Redesigning a helical minibinder against a phage protein

The binder covered a largely helical surface of the target, a phage protein or possibly one domain of it. Aromatic and aliphatic side chains made up much of this surface, with charged residues among them. Every structure here was computed, and every verdict on binding came from a prediction about the interface rather than a measurement.

Target sequence: MNIKALIKKYEELWNEHSPFYEPVPYTSMVELFLKELKQLDEPEKVKVPQFMADWIDYFKKNGDWDLFQAMDYLFGKKEIREWLEYKNNQDLFARAWLDGYEVEKEKRYLVTLKNRQPLVKSQSGSTLYFSQDITARNYKGTQKELEDAKFGWVFDCPGIEIEEVK

Starting binder, 70 residues in three helices: NNHSERDKALAAMIILSVARRFKNYMKARGGASEEEIEKIIEMLVEDLKDFLDEEDVEILERMIRFILYN

The predicted pose of the binder on its target:
Amino acid sequence: MNIKALIKKYEELWNEHSPFYEPVPYTSMVELFLKELKQLDEPEKVKVPQFMADWIDYFKKNGDWDLFQAMDYLFGKKEIREWLEYKNNQDLFARAWLDGYEVEKEKRYLVTLKNRQPLVKSQSGSTLYFSQDITARNYKGTQKELEDAKFGWVFDCPGIEIEEVK
Amino acid sequence: NNHSERDKALAAMIILSVARRFKNYMKARGGASEEEIEKIIEMLVEDLKDFLDEEDVEILERMIRFILYN
């Protein structure tokens, strides 16, 4: 059996079973599934987060890892497994491994209270806080940096304004 | 061994994606019996054998079982 036949087999199987159990538009789910499968066949460099690039680099430099052994190893690590299971990230990892990748530039954010007080970094650089000086230099951080500093709550909080930095 | 390394990787990724979709489907319908899950595993593993050697099939079967039971 070739790849095209494998895709067709599961496309047909999914068409037979999905209509009876999906409250969401059936056609949209089939199209998304087929798009995911077809993306694996396209030779295009994908963008991956830095931590995944680091793991791929590690595997390729340290031992004779193949893709399946690498995936199996990462599947044993809860946080990484959760990333791999999110959306199409298994496909993203496989394409990055086989065809190479570019590192995704993480978005950075400016955080202010609605009274215009900016989130700033302390003089020591160890903590973040909201400054009473509305002209203070607004801290630019990624979502992960904000979460690590215990400010992850700002992304879903009334009274906070968030602006993406270009 | 009749398949390129790229085709082996594609087959594996297709099968894992199918397993994830079956998991979501089973959750949406309120679960599945062990018998139903084992039938799905048997089907997916048999298809992998057309592409992968026994060692790689065993690796993928472990991952499929984890997806469907957890």

Each mutant was made from the template, meaning the best design so far, and compared with it. All substitutions were in the binder.

Mutant 1. M13->Q/R21->P changed the first helix, where M13 lay against target L40, M71 and A94, and R21 touched target W14 and F33 and formed a salt bridge with E36. The pair rendered the binder less sticky in the prediction. No reliable bound arrangement emerged. Glutamine may have been too polar for its nonpolar neighbors, and proline, lacking a backbone NH, may have disrupted the helix.

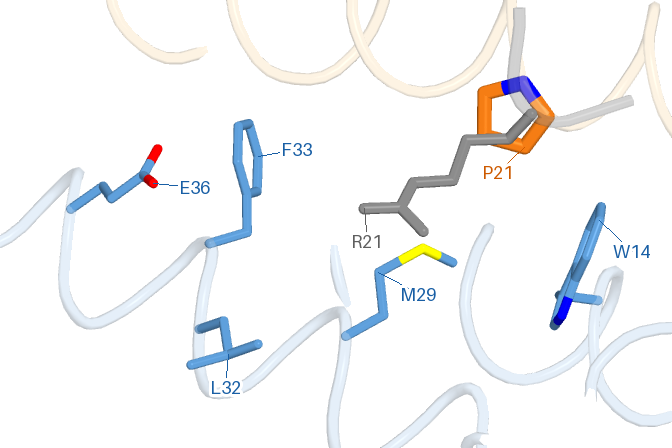
R21->P near target W14, F33 and E36, with the old side chain gray, the new one orange and target residues blue. The close-ups each come from a single predicted structure, whose polar contacts are dashed; only those that persist from model to model count as bonds in the text.

Mutant 2. I59->K replaced a third-helix residue touching target F68 and D72. In simulations, this variant was predicted to bind about as favorably as the template, which was retained. Lysine kept both neighbors and added target Q69, while binder M13 reached target D91 and binder L16 reached target Q90. Its long hydrocarbon stem probably stood in for isoleucine.

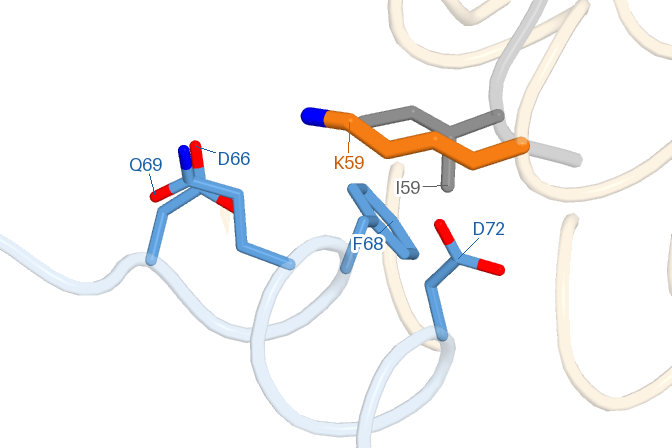
I59->K near target F68, Q69 and D72.

Mutant 3. F51->M/D56->M removed a ring resting on target M1, N2, I3 and L6, and an aspartate beside target F68 and the like-charged D66. The predicted binding call was a loss. The complex could not be modelled with confidence. Any relief of charge repulsion may have been outweighed by losing the ring's broad contact.

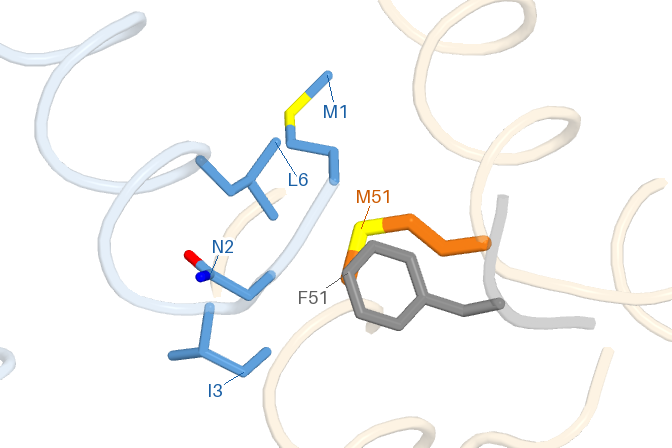
F51->M near target M1, N2, I3 and L6.

Mutant 4. M13->V/I14->V shortened two neighbors: M13 met target L40, M71 and A94, and I14 met target I3, L6, I7 and L37. The binder was expected to grip more loosely than the template. Its placement became uncertain. Valine is nonpolar too, but it probably left gaps, and it favors helices less than methionine does.

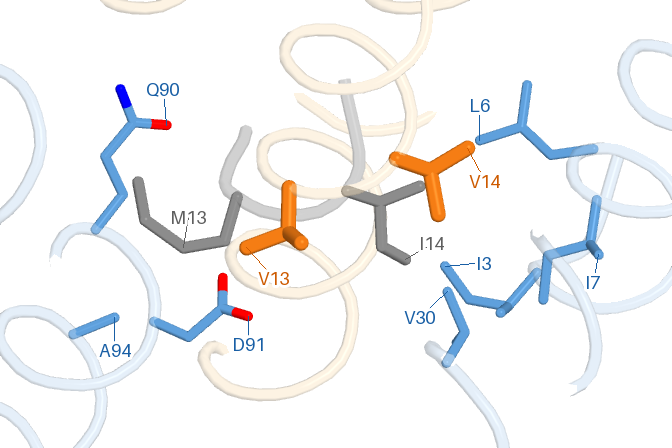
M13->V/I14->V near target I3, L6, I7 and A94.

Mutant 5. I15->E/L52->I altered a contact with target Y10 and a loop contact with target F68, respectively. This binder was predicted to stick worse than the template. No dependable complex was found. A charge at a nonpolar contact seemed the likelier culprit, although neither substitution was tested alone.

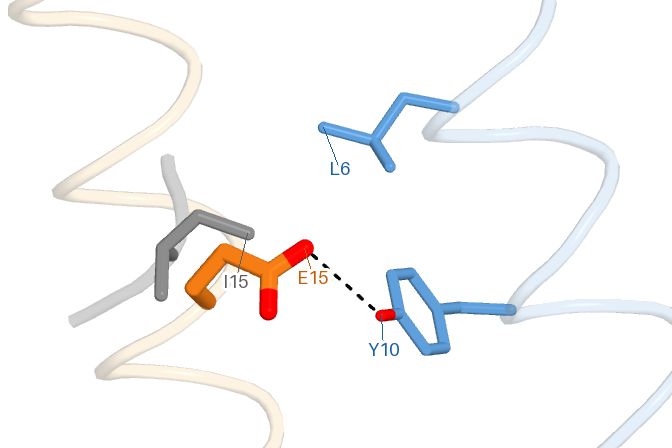
I15->E near target L6 and Y10.

Mutant 6. L10->M/R20->W replaced a leucine nestled against target I3 and L40 and an arginine that only grazed target E85 and Q90. The pair made the modelled binder less sticky. The prediction settled on no clear position for it. Bulky tryptophan may have suited those polar neighbors poorly, or methionine may have fitted less snugly than leucine.

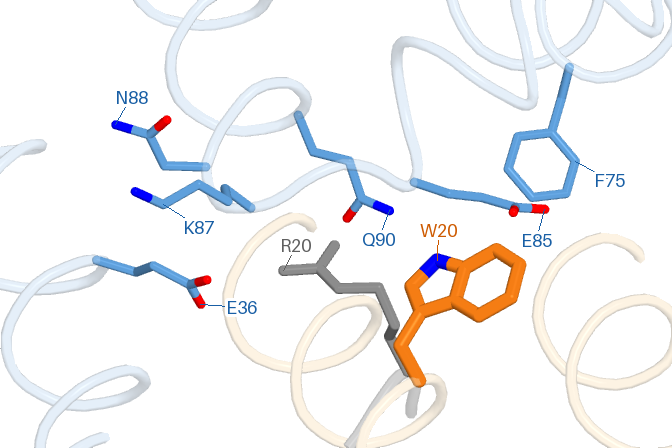
R20->W near target E85 and Q90.

Mutant 7. S17->K/R21->F changed a serine that brushed target F33 and E36, and the arginine that touched target W14 and F33 and paired with E36. In simulations, this variant was predicted to bind more favorably, and it became the template. K17 lay along target F33, E36 and L40 and formed salt bridges with E36 and D91. F21 sat among target W14, M29, V30 and F33. The substitutions plausibly cooperated, with lysine taking over the acidic partner while the ring filled a hydrophobic patch.

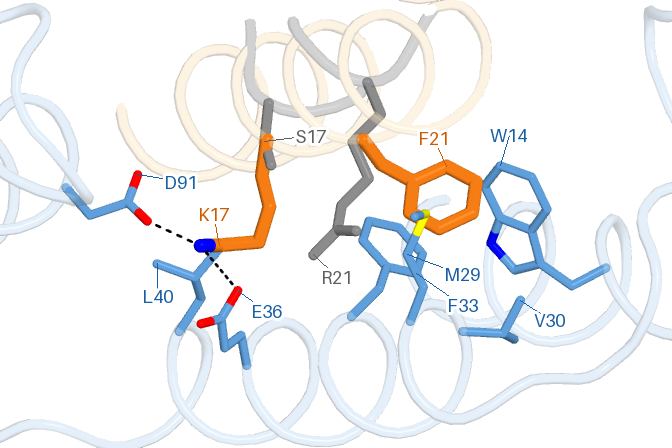
S17->K/R21->F near target W14, M29, V30, F33, E36 and D91.

Mutant 8. D7->W/R20->S replaced an aspartate touching target I3 and an arginine that now had a hydrogen bond to target Q90 and a salt bridge to D91. The computed binding call was a large loss. No trustworthy arrangement remained. Serine was too short and uncharged to replace arginine, and tryptophan may have crowded target I3.

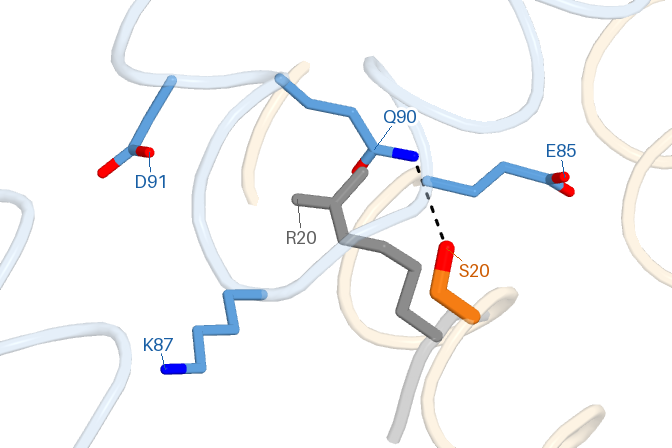
R20->S near target Q90 and D91.

Mutant 9. L60->M/M63->K changed the third helix, where L60 touched target F68 and M63 touched target M71 and F75. The binder was expected to grip more tightly, and it became the template. M60 had no persistent contact, but K63 formed a salt bridge with target D72. Binder R6 gained a bridge to target D41 and moved clear of the like-charged R95, while binder M13 reached target L67 and F68. Better charge pairing and a shifted fit may both have contributed.

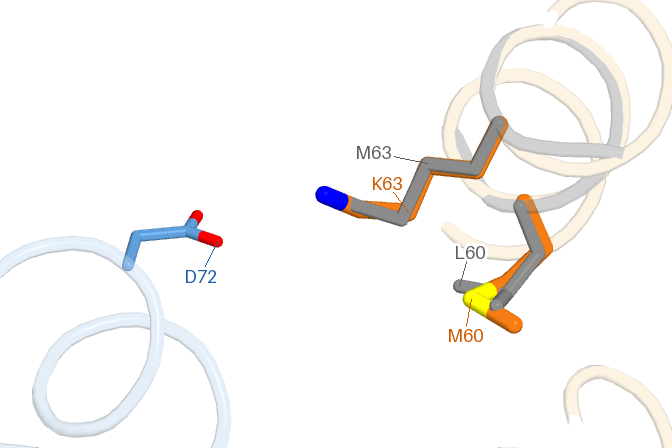
L60->M/M63->K near target D72, with the old binder laid onto the new pose.

Mutant 10. R6->L/L10->F replaced an arginine that bridged target D41 and D99 and touched L98, and a leucine against target I3. This binder was predicted to stick far worse than the template. Its docking was unresolved. Leucine could not pair with the acids, and phenylalanine may have been too large for position 10.

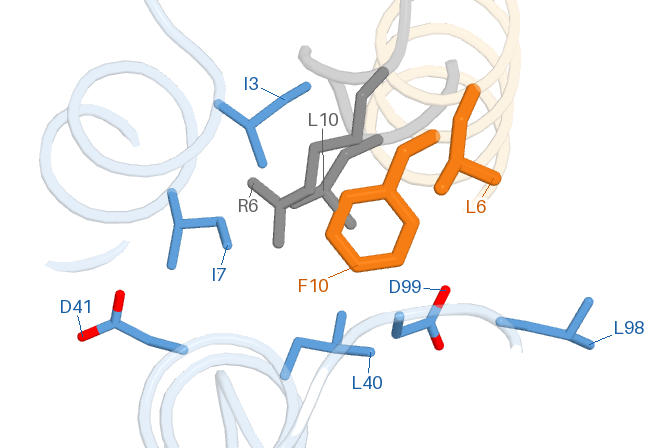
R6->L/L10->F near target I3, D41, L98 and D99.

Mutant 11. D56->K reversed the charge of a residue that now had no lasting target contact. It rendered the binder less sticky in the model. K56 formed a salt bridge with target D66 and touched F68, but binder E5 came close to that same acid. The bridge from binder R6 to target D41 disappeared, as did binder M13's contacts with target L67 and F68. The new pairing apparently came at the expense of the first helix's fit.

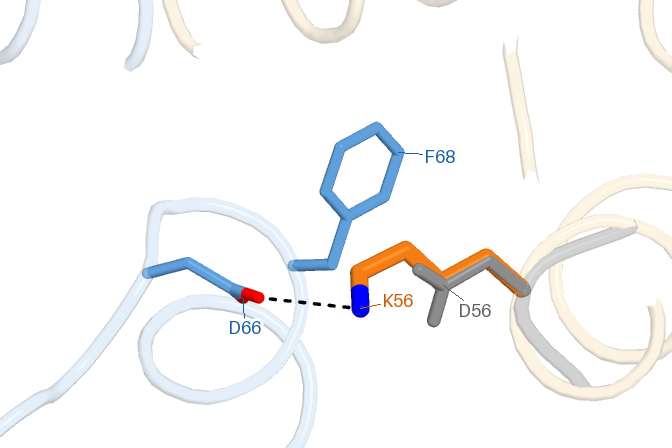
D56->K near target D66 and F68, with the old binder laid onto the new pose.

Mutant 12. F21->Y/D47->Q added a hydroxyl to the ring among target W14, M29, V30 and F33, and neutralized an aspartate that touched target M1 and L6, bridged K9 and hydrogen-bonded to Y10. In simulations, this variant was predicted to bind far less favorably. No convincing complex formed. Burying the hydroxyl or losing the salt bridge could each have been costly.

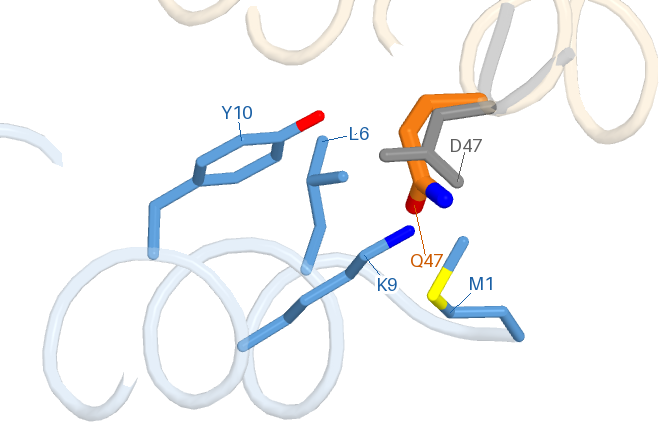
D47->Q near target M1, L6, K9 and Y10, with the variant laid onto the earlier design's pose.

Mutant 13. R6->K/F21->M exchanged the arginine spanning target D41 and D99, and the ring beside target W14 and F33. The predicted call was a large loss. The binder could not be placed reliably. Although charge and hydrophobicity were preserved, lysine may have bridged two acids less well, and methionine lacked a flat aromatic face.

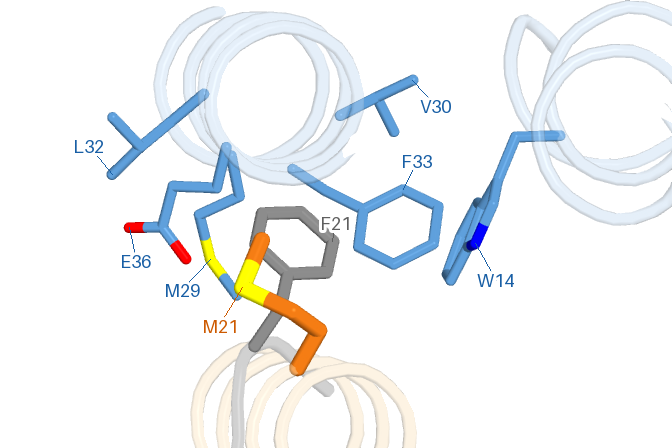
F21->M near target W14, M29, V30 and F33.

Mutant 14. V18->E/F21->M changed a valine between target Y10 and F33, along with the same ring. The binder was expected to grip far more loosely than the template. Its bound position was indeterminate. Glutamate probably suited those aromatic neighbors poorly, though F21->M, shared with mutant 13, might have explained both results.

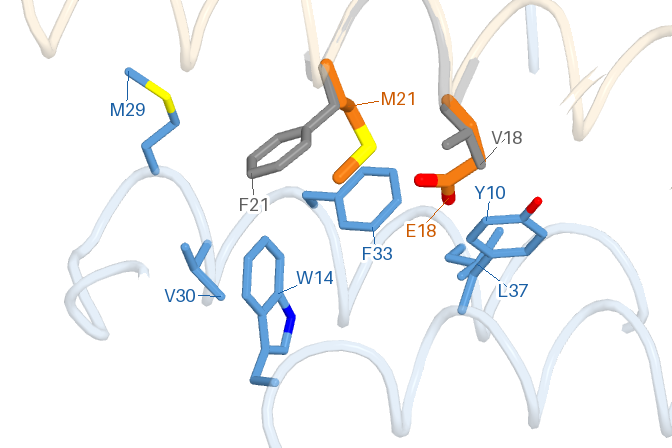
V18->E/F21->M near target Y10, W14 and F33, with the variant laid onto the earlier design's pose.

Mutant 15. I59->K was tried again, now that I59 had no consistent target contact. This binder was predicted to stick better and became the template. K59 made no steady contact either. Elsewhere, binder Y25 reached target W14 and binder D50 hydrogen-bonded to the backbone of target M1, while a few other contacts lapsed. The contacts did not clearly explain the gain, but the contrast with mutant 2 suggested that context mattered.

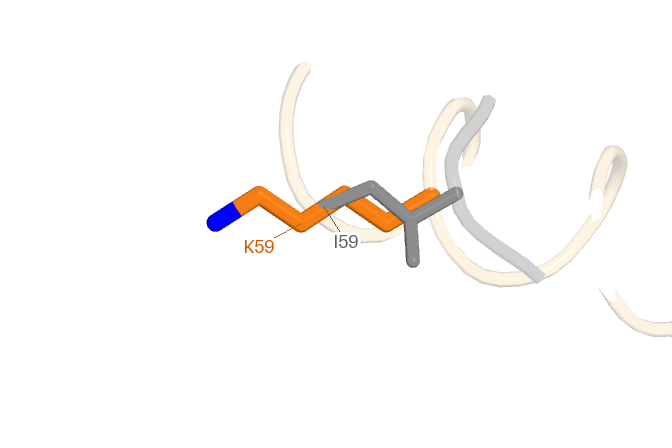
I59->K, with no target residue close enough to be drawn.

Mutant 16. D56->K was repeated on the new template, where D56 still lacked a regular partner. It left the modelled binder about as sticky, so the template stood. Unlike in mutant 11, K56 did not engage the target. Distant contacts were traded, with binder F22 gaining target F20 and binder R29 losing its bridge to target E22, and these changes may have balanced out.

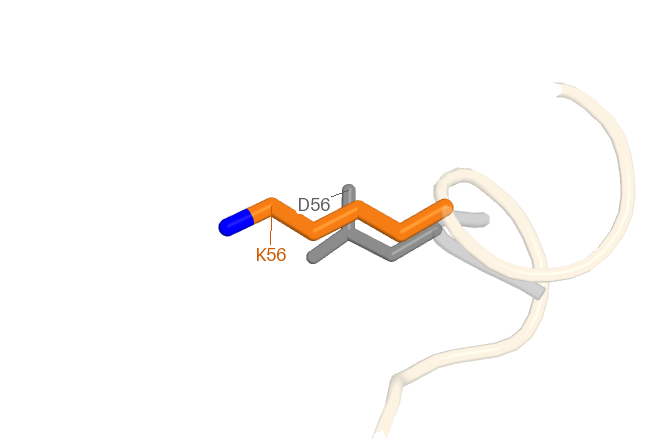
D56->K, with no target residue close enough to be drawn.

Mutant 17. K17->S/F22->K removed the lysine bridging target E36 and D91, and a ring against target L13, W14 and P19. In simulations, this variant was predicted to bind far less favorably than the template. No credible arrangement was obtained. Losing two salt bridges and putting a charge on a nonpolar patch probably both hurt.

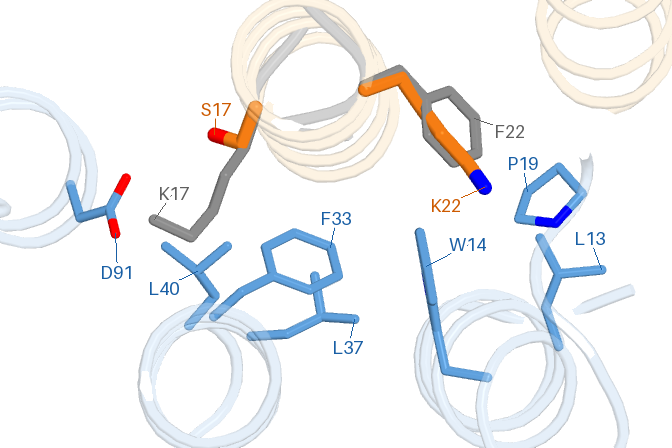
K17->S/F22->K near target L13, W14, P19 and D91, with the variant laid onto the earlier design's pose.

The best design was mutant 15, carrying S17->K/R21->F/I59->K/L60->M/M63->K. It was predicted to bind far better than the starting binder, with a confidently modelled interface.

Final sequence: NNHSERDKALAAMIILKVARFFKNYMKARGGASEEEIEKIIEMLVEDLKDFLDEEDVEKMERKIRFILYN

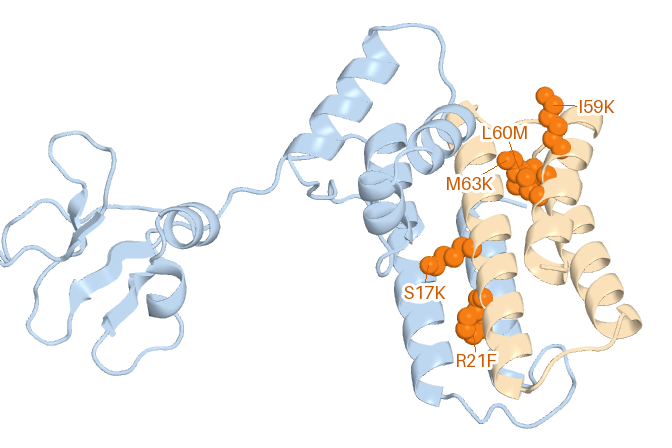
The final complex, with the target pale blue, the binder pale orange and side chains that differ from the start as orange spheres.

The predictions favored a well-fitted nonpolar face on the binder's first helix: aliphatic L10, M13, I14, I15 and V18 against a surface including target I3, Y10, F33 and F68, then aromatic F21 and F22 around target W14. On the second helix, F51 covered the target's N-terminus. Around this core they favored matched charges, with binder R6 facing target D41 and D99, binder K17 facing target E36 and D91, binder D47 facing target K9, and binder K63 facing target D72. Lysine at binder position 59 was favored only in the later context.

Mutants that shortened the core side chains, made them polar, put proline in the first helix or stripped its salt bridges were disfavored, and a new salt bridge at position 56 brought no benefit. Because most substitutions came in pairs, these preferences were firmer for the pattern than for any single position.